# Designing a nanobody against a plant TIP20 domain protein

The target is a TATA-binding protein interacting (TIP20) domain-containing protein from Mesangiospermae.

Target sequence: MGEQETSEDVGSHYDLSFLSNLLTDITCSKLLPVVINASKDRVPNIKFNVAKVLQSLIPIVDQSVVEKKIRPCLVELSEDPDVDVRFFASQALESSNQVMMS

Starting nanobody, numbered sequentially: QLQLVESGGGLVQPGGSLRLSCEASGFTFSKTIDYWYRQAPGKQRELVAFIGIKGRPTYADSVKGRFTISRDNAKNTVYLQMNSLRPEDTAIYYCAKYVISDEYSRWYWGKGTPVTVSS

Predicted starting complex, target first:
């Protein structure tokens, strides 16, 4: 965990909305960069699991993160030399659109 | 606005062939990923094949070797050649297009074309 910012704001806002925002911030600042960097690995199993993790993050993060970070990564993985990576990346990409189509 | 229209579906006997077409209107050449999905009644939609931006095709295991996806950018048309058809290939087939632009990316879907493989 990084350095502590302000104890007053953290201590005074203990509710579900605050915890949800905190988890989203940690996901975007800490987890997502690691996952996206792993998508550049040459090992197909790593890239396959990156696509699965990115798919699981779509309902958790803001739509702007999906558009600007997740979808571009999935597009790149849809071009991967490995067939399983391409297939899962394309399924993840389609699932990012399903909420809007309903 | 981009519209996708499938054609080429119908009734065919097992072992037969069909060629599905997906024509895009209102759209010029751009970066796209083009897909064929299918959905049998009461089942989830499943990805059958897609062709990436660079033209690399990818197939589901259930259709590999029997189906071929191709793209003709001059006609704004994507094809699915379906050979050695089996009863389990019976479904409504949908084309889909993921359009990538510098500002945003968007999904477009066709209405679907029914394919029935039956004696």
């Amino acid at each position: 965990m990084g350095e502590q910012e302000t104890s007053e704001d953290v201590g005074s806002h203990y509710d579900l909305s605050f915890l949800s925002n905190l988890l989203t911030d940690i996901t975007c600042s800490k987890l997502l960069p690691v996952v996206i960097n792993a998508s550049k690995d040459r090992v197909p199993n790593i890239k396959f699991n990156v696509a699965k993790v990115l798919q699981s993050l779509i309902p958790i993060v803001d739509q702007s993160v999906v558009e600007k970070k997740i979808r571009p990564c999935l597009v790149e993985l849809s071009e991967d030399p490995d067939v399983d990576v391409r297939f899962f990346a394309s399924q993840a990409l389609e699932s990012s659109n399903q909420v809007m189509m309903s | 606005q981009l519209q996708l229209v499938e054609s080429g579906g119908g009734l065919v006997q097992p072992g037969g062939s069909l060629r599905l077409s997906c024509e895009a209107s209102g759209f010029t050449f751009s970066k796209t990923i083009d897909y064929w999905y299918r959905q049998a009644p009461g089942k989830q939609r499943e990805l059958v094949a897609f062709i990436g931006i660079k033209g690399r095709p990818t197939y589901a295991d259930s259709v590999k070797g029997r189906f071929t996806i191709s793209r003709d950018n001059a006609k704004n048309t994507v094809y699915l050649q379906m050979n050695s058809l089996r009863p389990e290939d019976t479904a409504i087939y949908y084309c889909a297009k993921y359009v990538i632009s510098d500002e945003y990316s968007r999904w477009y879907w066709g209405k679907g074309t029914p394919v029935t493989v039956s004696s």

All structures and outcomes here are computed rather than measured, with each effect judged by how a predicted interface scores.

## Candidate 1

Q: What do P57E, Y98V and W107N do to the starting nanobody?

A: They are predicted to be harmful, so the start remains the running best. In CDR3, Y98 originally rests on target V75 and L93, and W107 on target L93, E94 and N97; P57 only grazes target R86. The variant has no reliable pose, perhaps because smaller side chains cannot cover that helical surface.

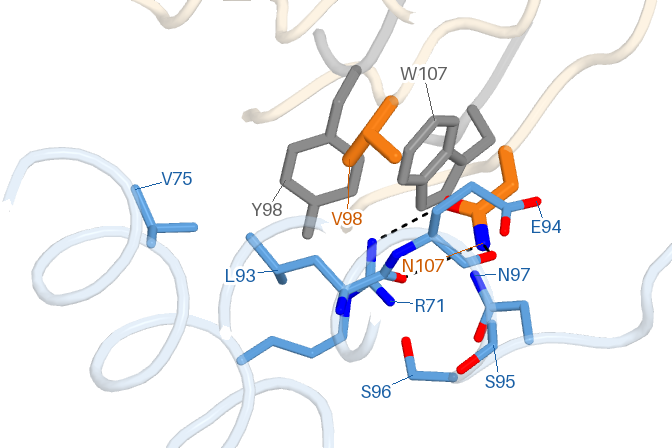
W107N and Y98V near target V75, L93, E94 and N97, with old side chains gray, new ones orange and target residues blue. The close-ups each come from a single predicted structure, whose polar contacts are dashed; the text counts only contacts that most of the models share.

## Candidate 2

Q: How does the CDR3 pair Y98F and R106E fare?

A: It scores above the start, and both changes carry forward. F98 keeps target V75 and L93 and adds R71. E106 brushes target R71, where R106 had no stable partner, and binder S105 gains hydrogen bonds to that same arginine. Dropping a hydroxyl may suit the greasy patch, and reversing the charge may help the loop approach.

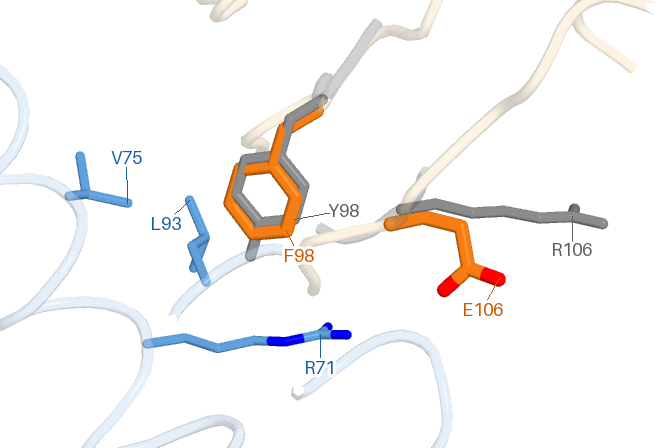
Y98F and R106E beside target R71, V75 and L93.

## Candidate 3

Q: What follows from S30D with E106R?

A: The candidate scores below the running best and is dropped. Binder position 30 makes no lasting contact either way, while restoring R106 loses the light touch on target R71. Charge repulsion is plausible, though S30D may contribute.

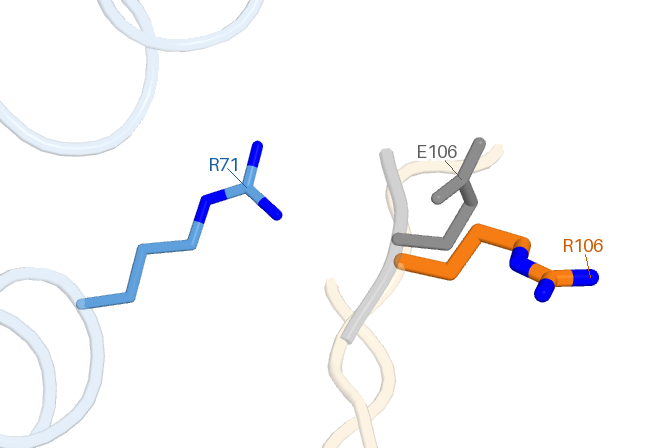
E106R with target R71.

## Candidate 4

Q: How do G52Y, I100K and Y104N compare with the running best?

A: They score far below it, with no dependable pose. Beforehand, I100 sits against target V75, while G52 and Y104 skim target E79 and E67, respectively. Lysine probably suits a valine partner poorly, and tyrosine may crowd the space glycine leaves.

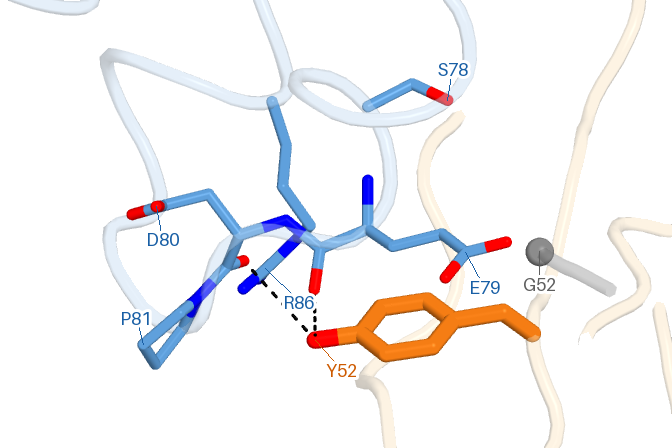
G52Y near target S78, E79 and R86.

## Candidate 5

Q: What is the effect of F50N and F98E?

A: The pair is predicted to be very harmful. In the running best, F50 covers target R86, F87 and S90, and F98 covers target R71, V75 and L93. The variant cannot be placed confidently, possibly because polar groups replace two rings that bury target surface.

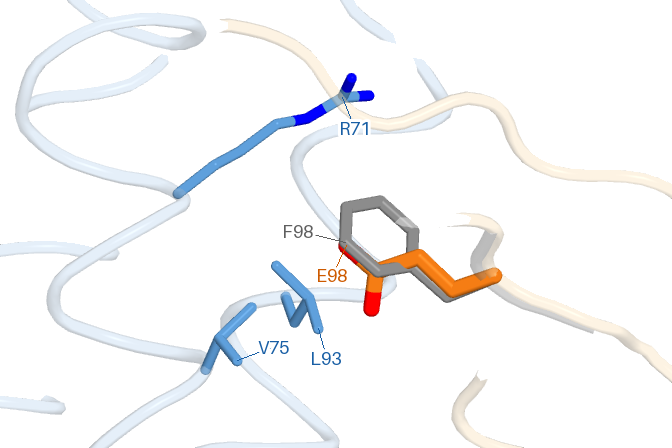
F98E, overlaid on the earlier design's pose, with target R71, V75 and L93.

## Candidate 6

Q: Where does a CDR2 carrying G52H, I53R and T58D land?

A: It scores far below the running best, and its pose is uncertain. Previously, G52 lies by target E79, which hydrogen-bonds to the binder's I53 backbone, and T58 hydrogen-bonds to target R86. New bulk and charge may disturb this close fit.

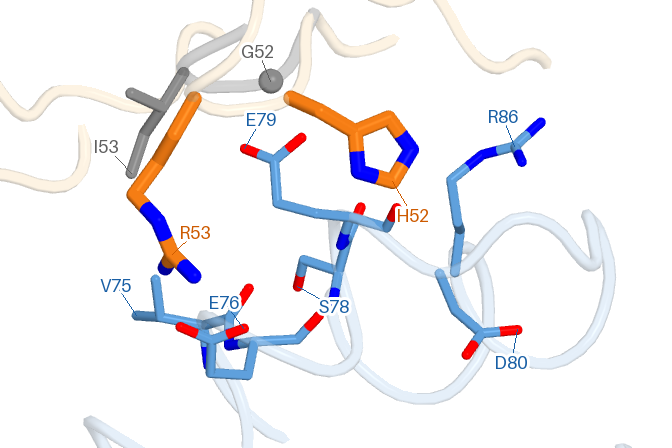
I53R and G52H, laid onto the earlier design's pose, near target S78, E79 and R86.

## Candidate 7

Q: What happens with I33L, R56I and Y104G?

A: Together they are predicted to be helpful, and all enter the running best. Binder R56 holds a positive charge near target R86; I56 keeps the packing without that repulsion, a likely but unisolated benefit. L33 touches target V75 more lightly than I33, and G104, like Y104, only skims target E67. Elsewhere, binder Y35 gains packing and a hydrogen bond with target S90, and binder T58 replaces F50 against target F87.

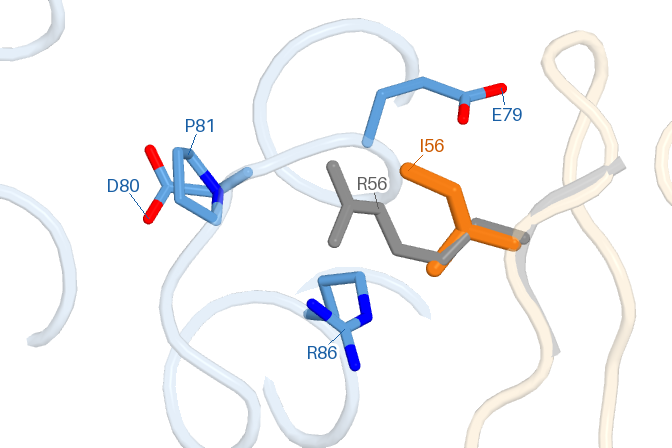
R56I near target E79, P81 and R86.

## Candidate 8

Q: How does the design respond to F50R and Y59V?

A: It scores far below the running best. R50 makes a salt bridge to target E79 and hydrogen bonds to target S78 and S90, but brings positive charge beside target R86, where F50 packed. Binder Y35, K54 and S105 also lose hydrogen bonds, while position 59 still grazes target F87. The new polar contacts apparently cannot repay these costs.

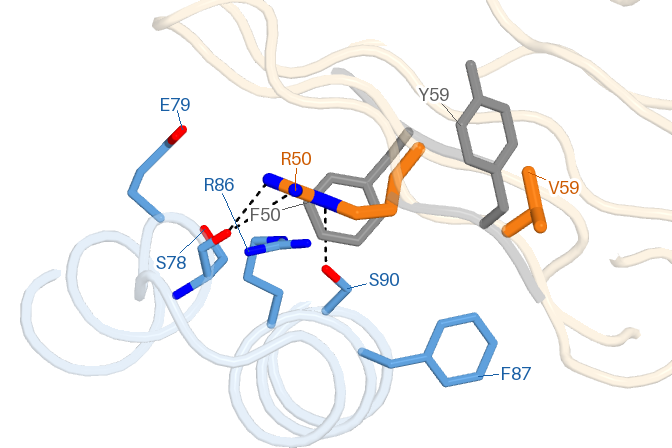
F50R and Y59V with target S78, E79, R86, F87 and S90.

## Candidate 9

Q: What do I53Y and S105K bring?

A: They are predicted to be strongly harmful. Y53 keeps the backbone bond to target E79 and adds packing. K105, however, retains only the backbone bond to target R71, losing serine's side-chain bond there and its bonds to target E67. Binder Y35 also loses its bond to target S90. A small hydroxyl seems to fit position 105 better.

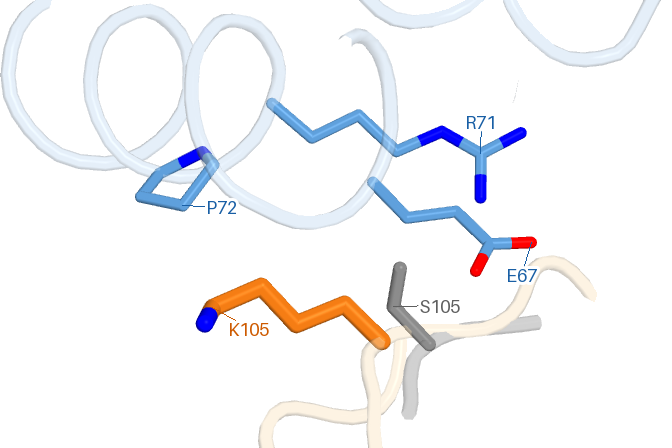
S105K beside target E67, R71 and P72.

## Candidate 10

Q: How does L33I fare alongside I100T?

A: The pair scores below the running best. T100 loses isoleucine's contact with target V75, plausibly because it is smaller and more polar. I33 adds a faint touch on target L93; binder F50 regains target F87, but Y35 stops packing against target S90.

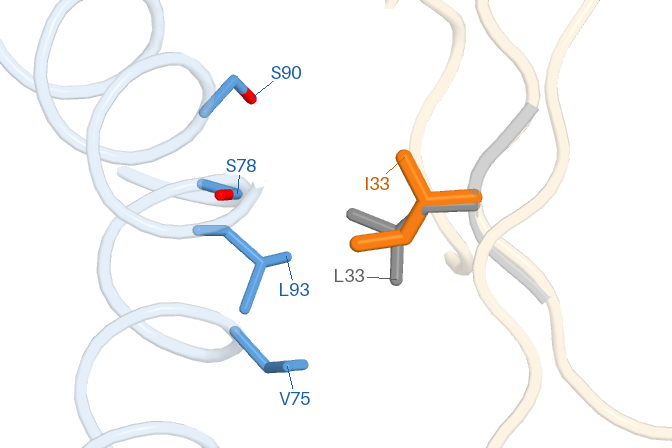
L33I among target V75, S78, S90 and L93.

## Candidate 11

Q: What results from Y35N and F98D?

A: The candidate scores far below the running best and finds no convincing pose. It gives up the tyrosine that bonds to target S90 and the phenylalanine against target R71, V75 and L93. Short polar replacements probably lack both the reach and the hydrophobic surface.

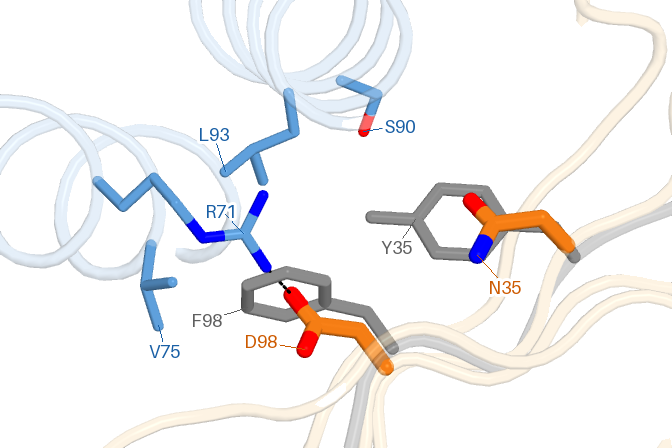
F98D and Y35N with target R71, V75, S90 and L93.

## Candidate 12

Q: What is predicted for G52R, I53H and W107K?

A: The set is predicted to be very harmful, leaving the pose unresolved. Binder W107 normally spans target L93, E94 and N97 and hydrogen-bonds to the L93 backbone. Lysine could complement target E94 but lacks the broad ring. The other changes may upset CDR2 beside target E79.

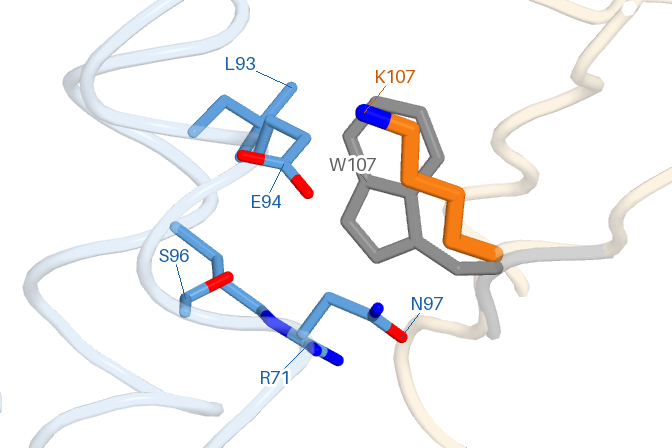
W107K, superimposed on the earlier design's pose, with target L93, E94 and N97.

## Candidate 13

Q: How do L33F and F50T perform together?

A: They score far below the running best, with no trustworthy placement. F50 had lain across target S78, R86 and S90, while L33 only brushed target V75 and S78. A ring at binder position 33 apparently cannot replace one at 50, and may itself crowd the interface.

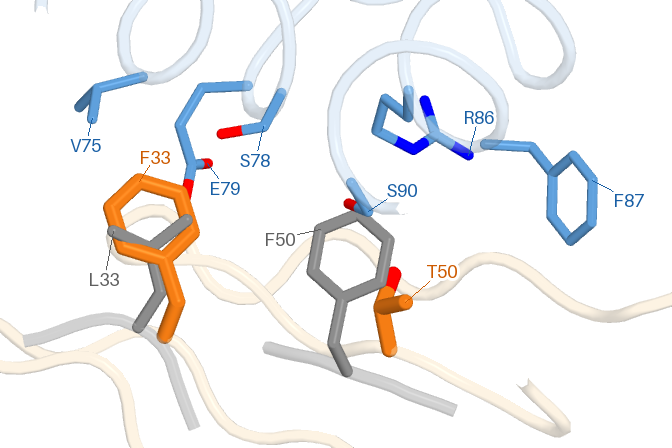
F50T and L33F near target V75, S78, R86 and S90.

## Candidate 14

Q: What comes of G52I with F98L?

A: The combination is predicted to be highly harmful. L98 keeps target L93 but loses R71 and V75. I52 gains packing against target E79 and R86, yet binder I56 leaves that arginine and S105 loses its bonds to target E67. Leucine may be too small, and bulk at 52 may displace its neighbors.

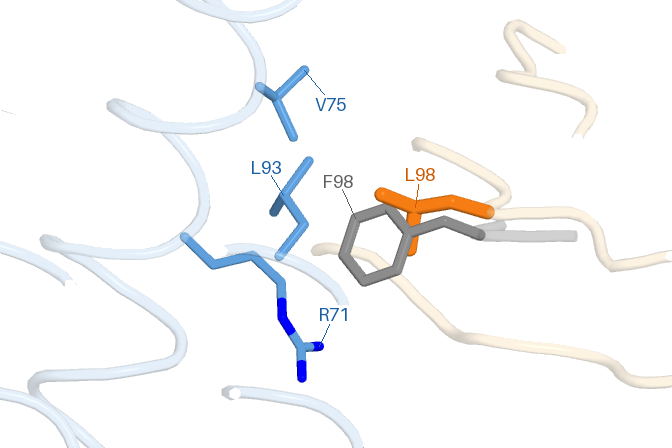
F98L beside target R71, V75 and L93.

## Candidate 15

Q: Where do L33I and Y59R leave the design?

A: It scores below the running best. Binder position 59 still just grazes target F87. As in candidate 10, F50 regains target F87 while Y35 loses packing against target S90, here along with its hydrogen bond. The repetition suggests that L33 helps position Y35 within the binder, although L33I is never tried alone.

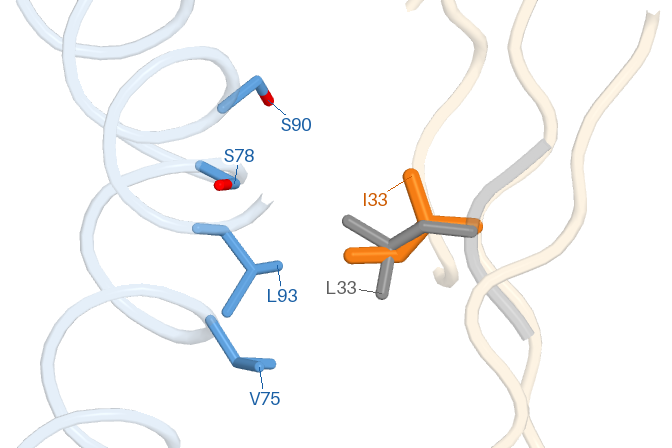
L33I with target V75, S78, S90 and L93.

## Candidate 16

Q: What effect do T58G, Y59F and S105F have?

A: They are predicted to be very harmful, and no reliable pose emerges. Each removes a hydroxyl. That of T58 bonds to target R86 and that of S105 to target E67 and R71, so these losses probably matter more than altering Y59, which scarcely meets target F87.

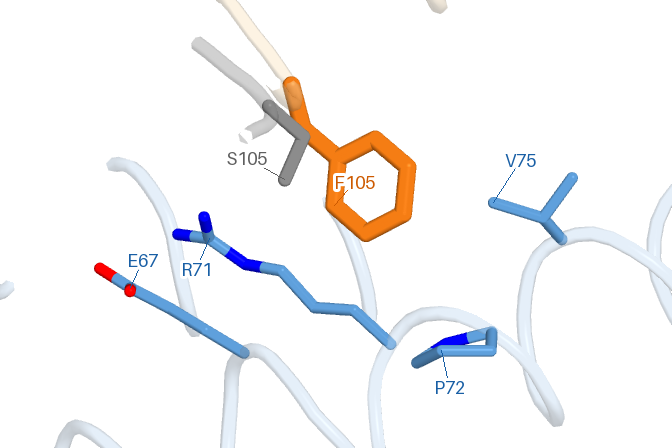
S105F near target E67, R71 and V75.

## Candidate 17

Q: How does the set Y35I, G52R and W107T score?

A: It scores far below the running best, without a settled pose. The rings that met target S90 and target L93, E94 and N97 give way to short branched side chains. Lost coverage is a reasonable explanation, as is crowding by arginine near target E79.

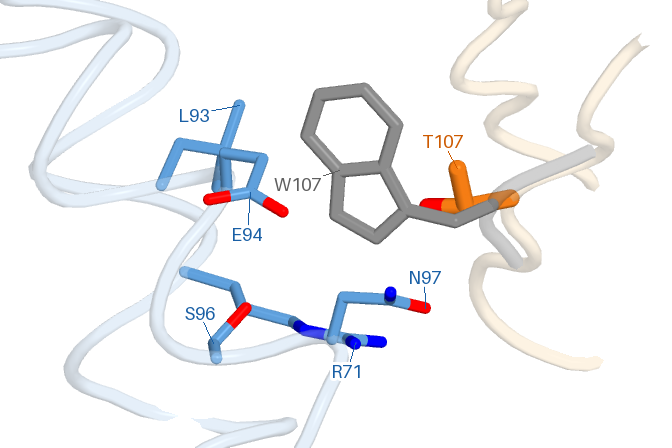
W107T, placed on the earlier design's pose, with target L93, E94 and N97.

## What the predictions favor

Candidate 7 is the overall best. It carries I33L, R56I, Y98F, Y104G and R106E, and scores far above the start with a confidently predicted interface.

Final sequence: QLQLVESGGGLVQPGGSLRLSCEASGFTFSKTLDYWYRQAPGKQRELVAFIGIKGIPTYADSVKGRFTISRDNAKNTVYLQMNSLRPEDTAIYYCAKFVISDEGSEWYWGKGTPVTVSS

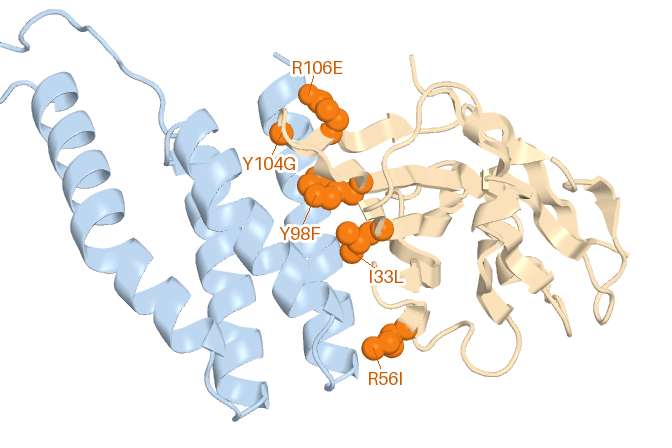
The final complex, with the target pale blue, the binder pale orange and side chains that differ from the start as orange spheres.

Because changes always come in groups, preferences at single positions are inferences. The predictions favor broad aromatic side chains against the target's helices: F50 on target S78, R86 and S90; F98 on target R71, V75 and L93; and W107 on target L93, E94 and N97. Around them, aliphatic I56 and I100 suit target R86 and V75, respectively. The binder's framework contacts, Y37 and W109 on target E94 and L47 and A60 on target F87, are never varied.

The favored hydrogen bonds come from hydroxyls, with Y35 reaching target S90, T58 target R86, and S105 target E67 and R71, and from the binder's I53 and K54 backbone to target E79. Keeping binder L33, G52 and E106 appears to support this arrangement.

The predictions disfavor shrinking or charging the central rings, adding bulk at binder positions 52 or 105, making position 100 polar, and placing positive charge beside target R71 or R86.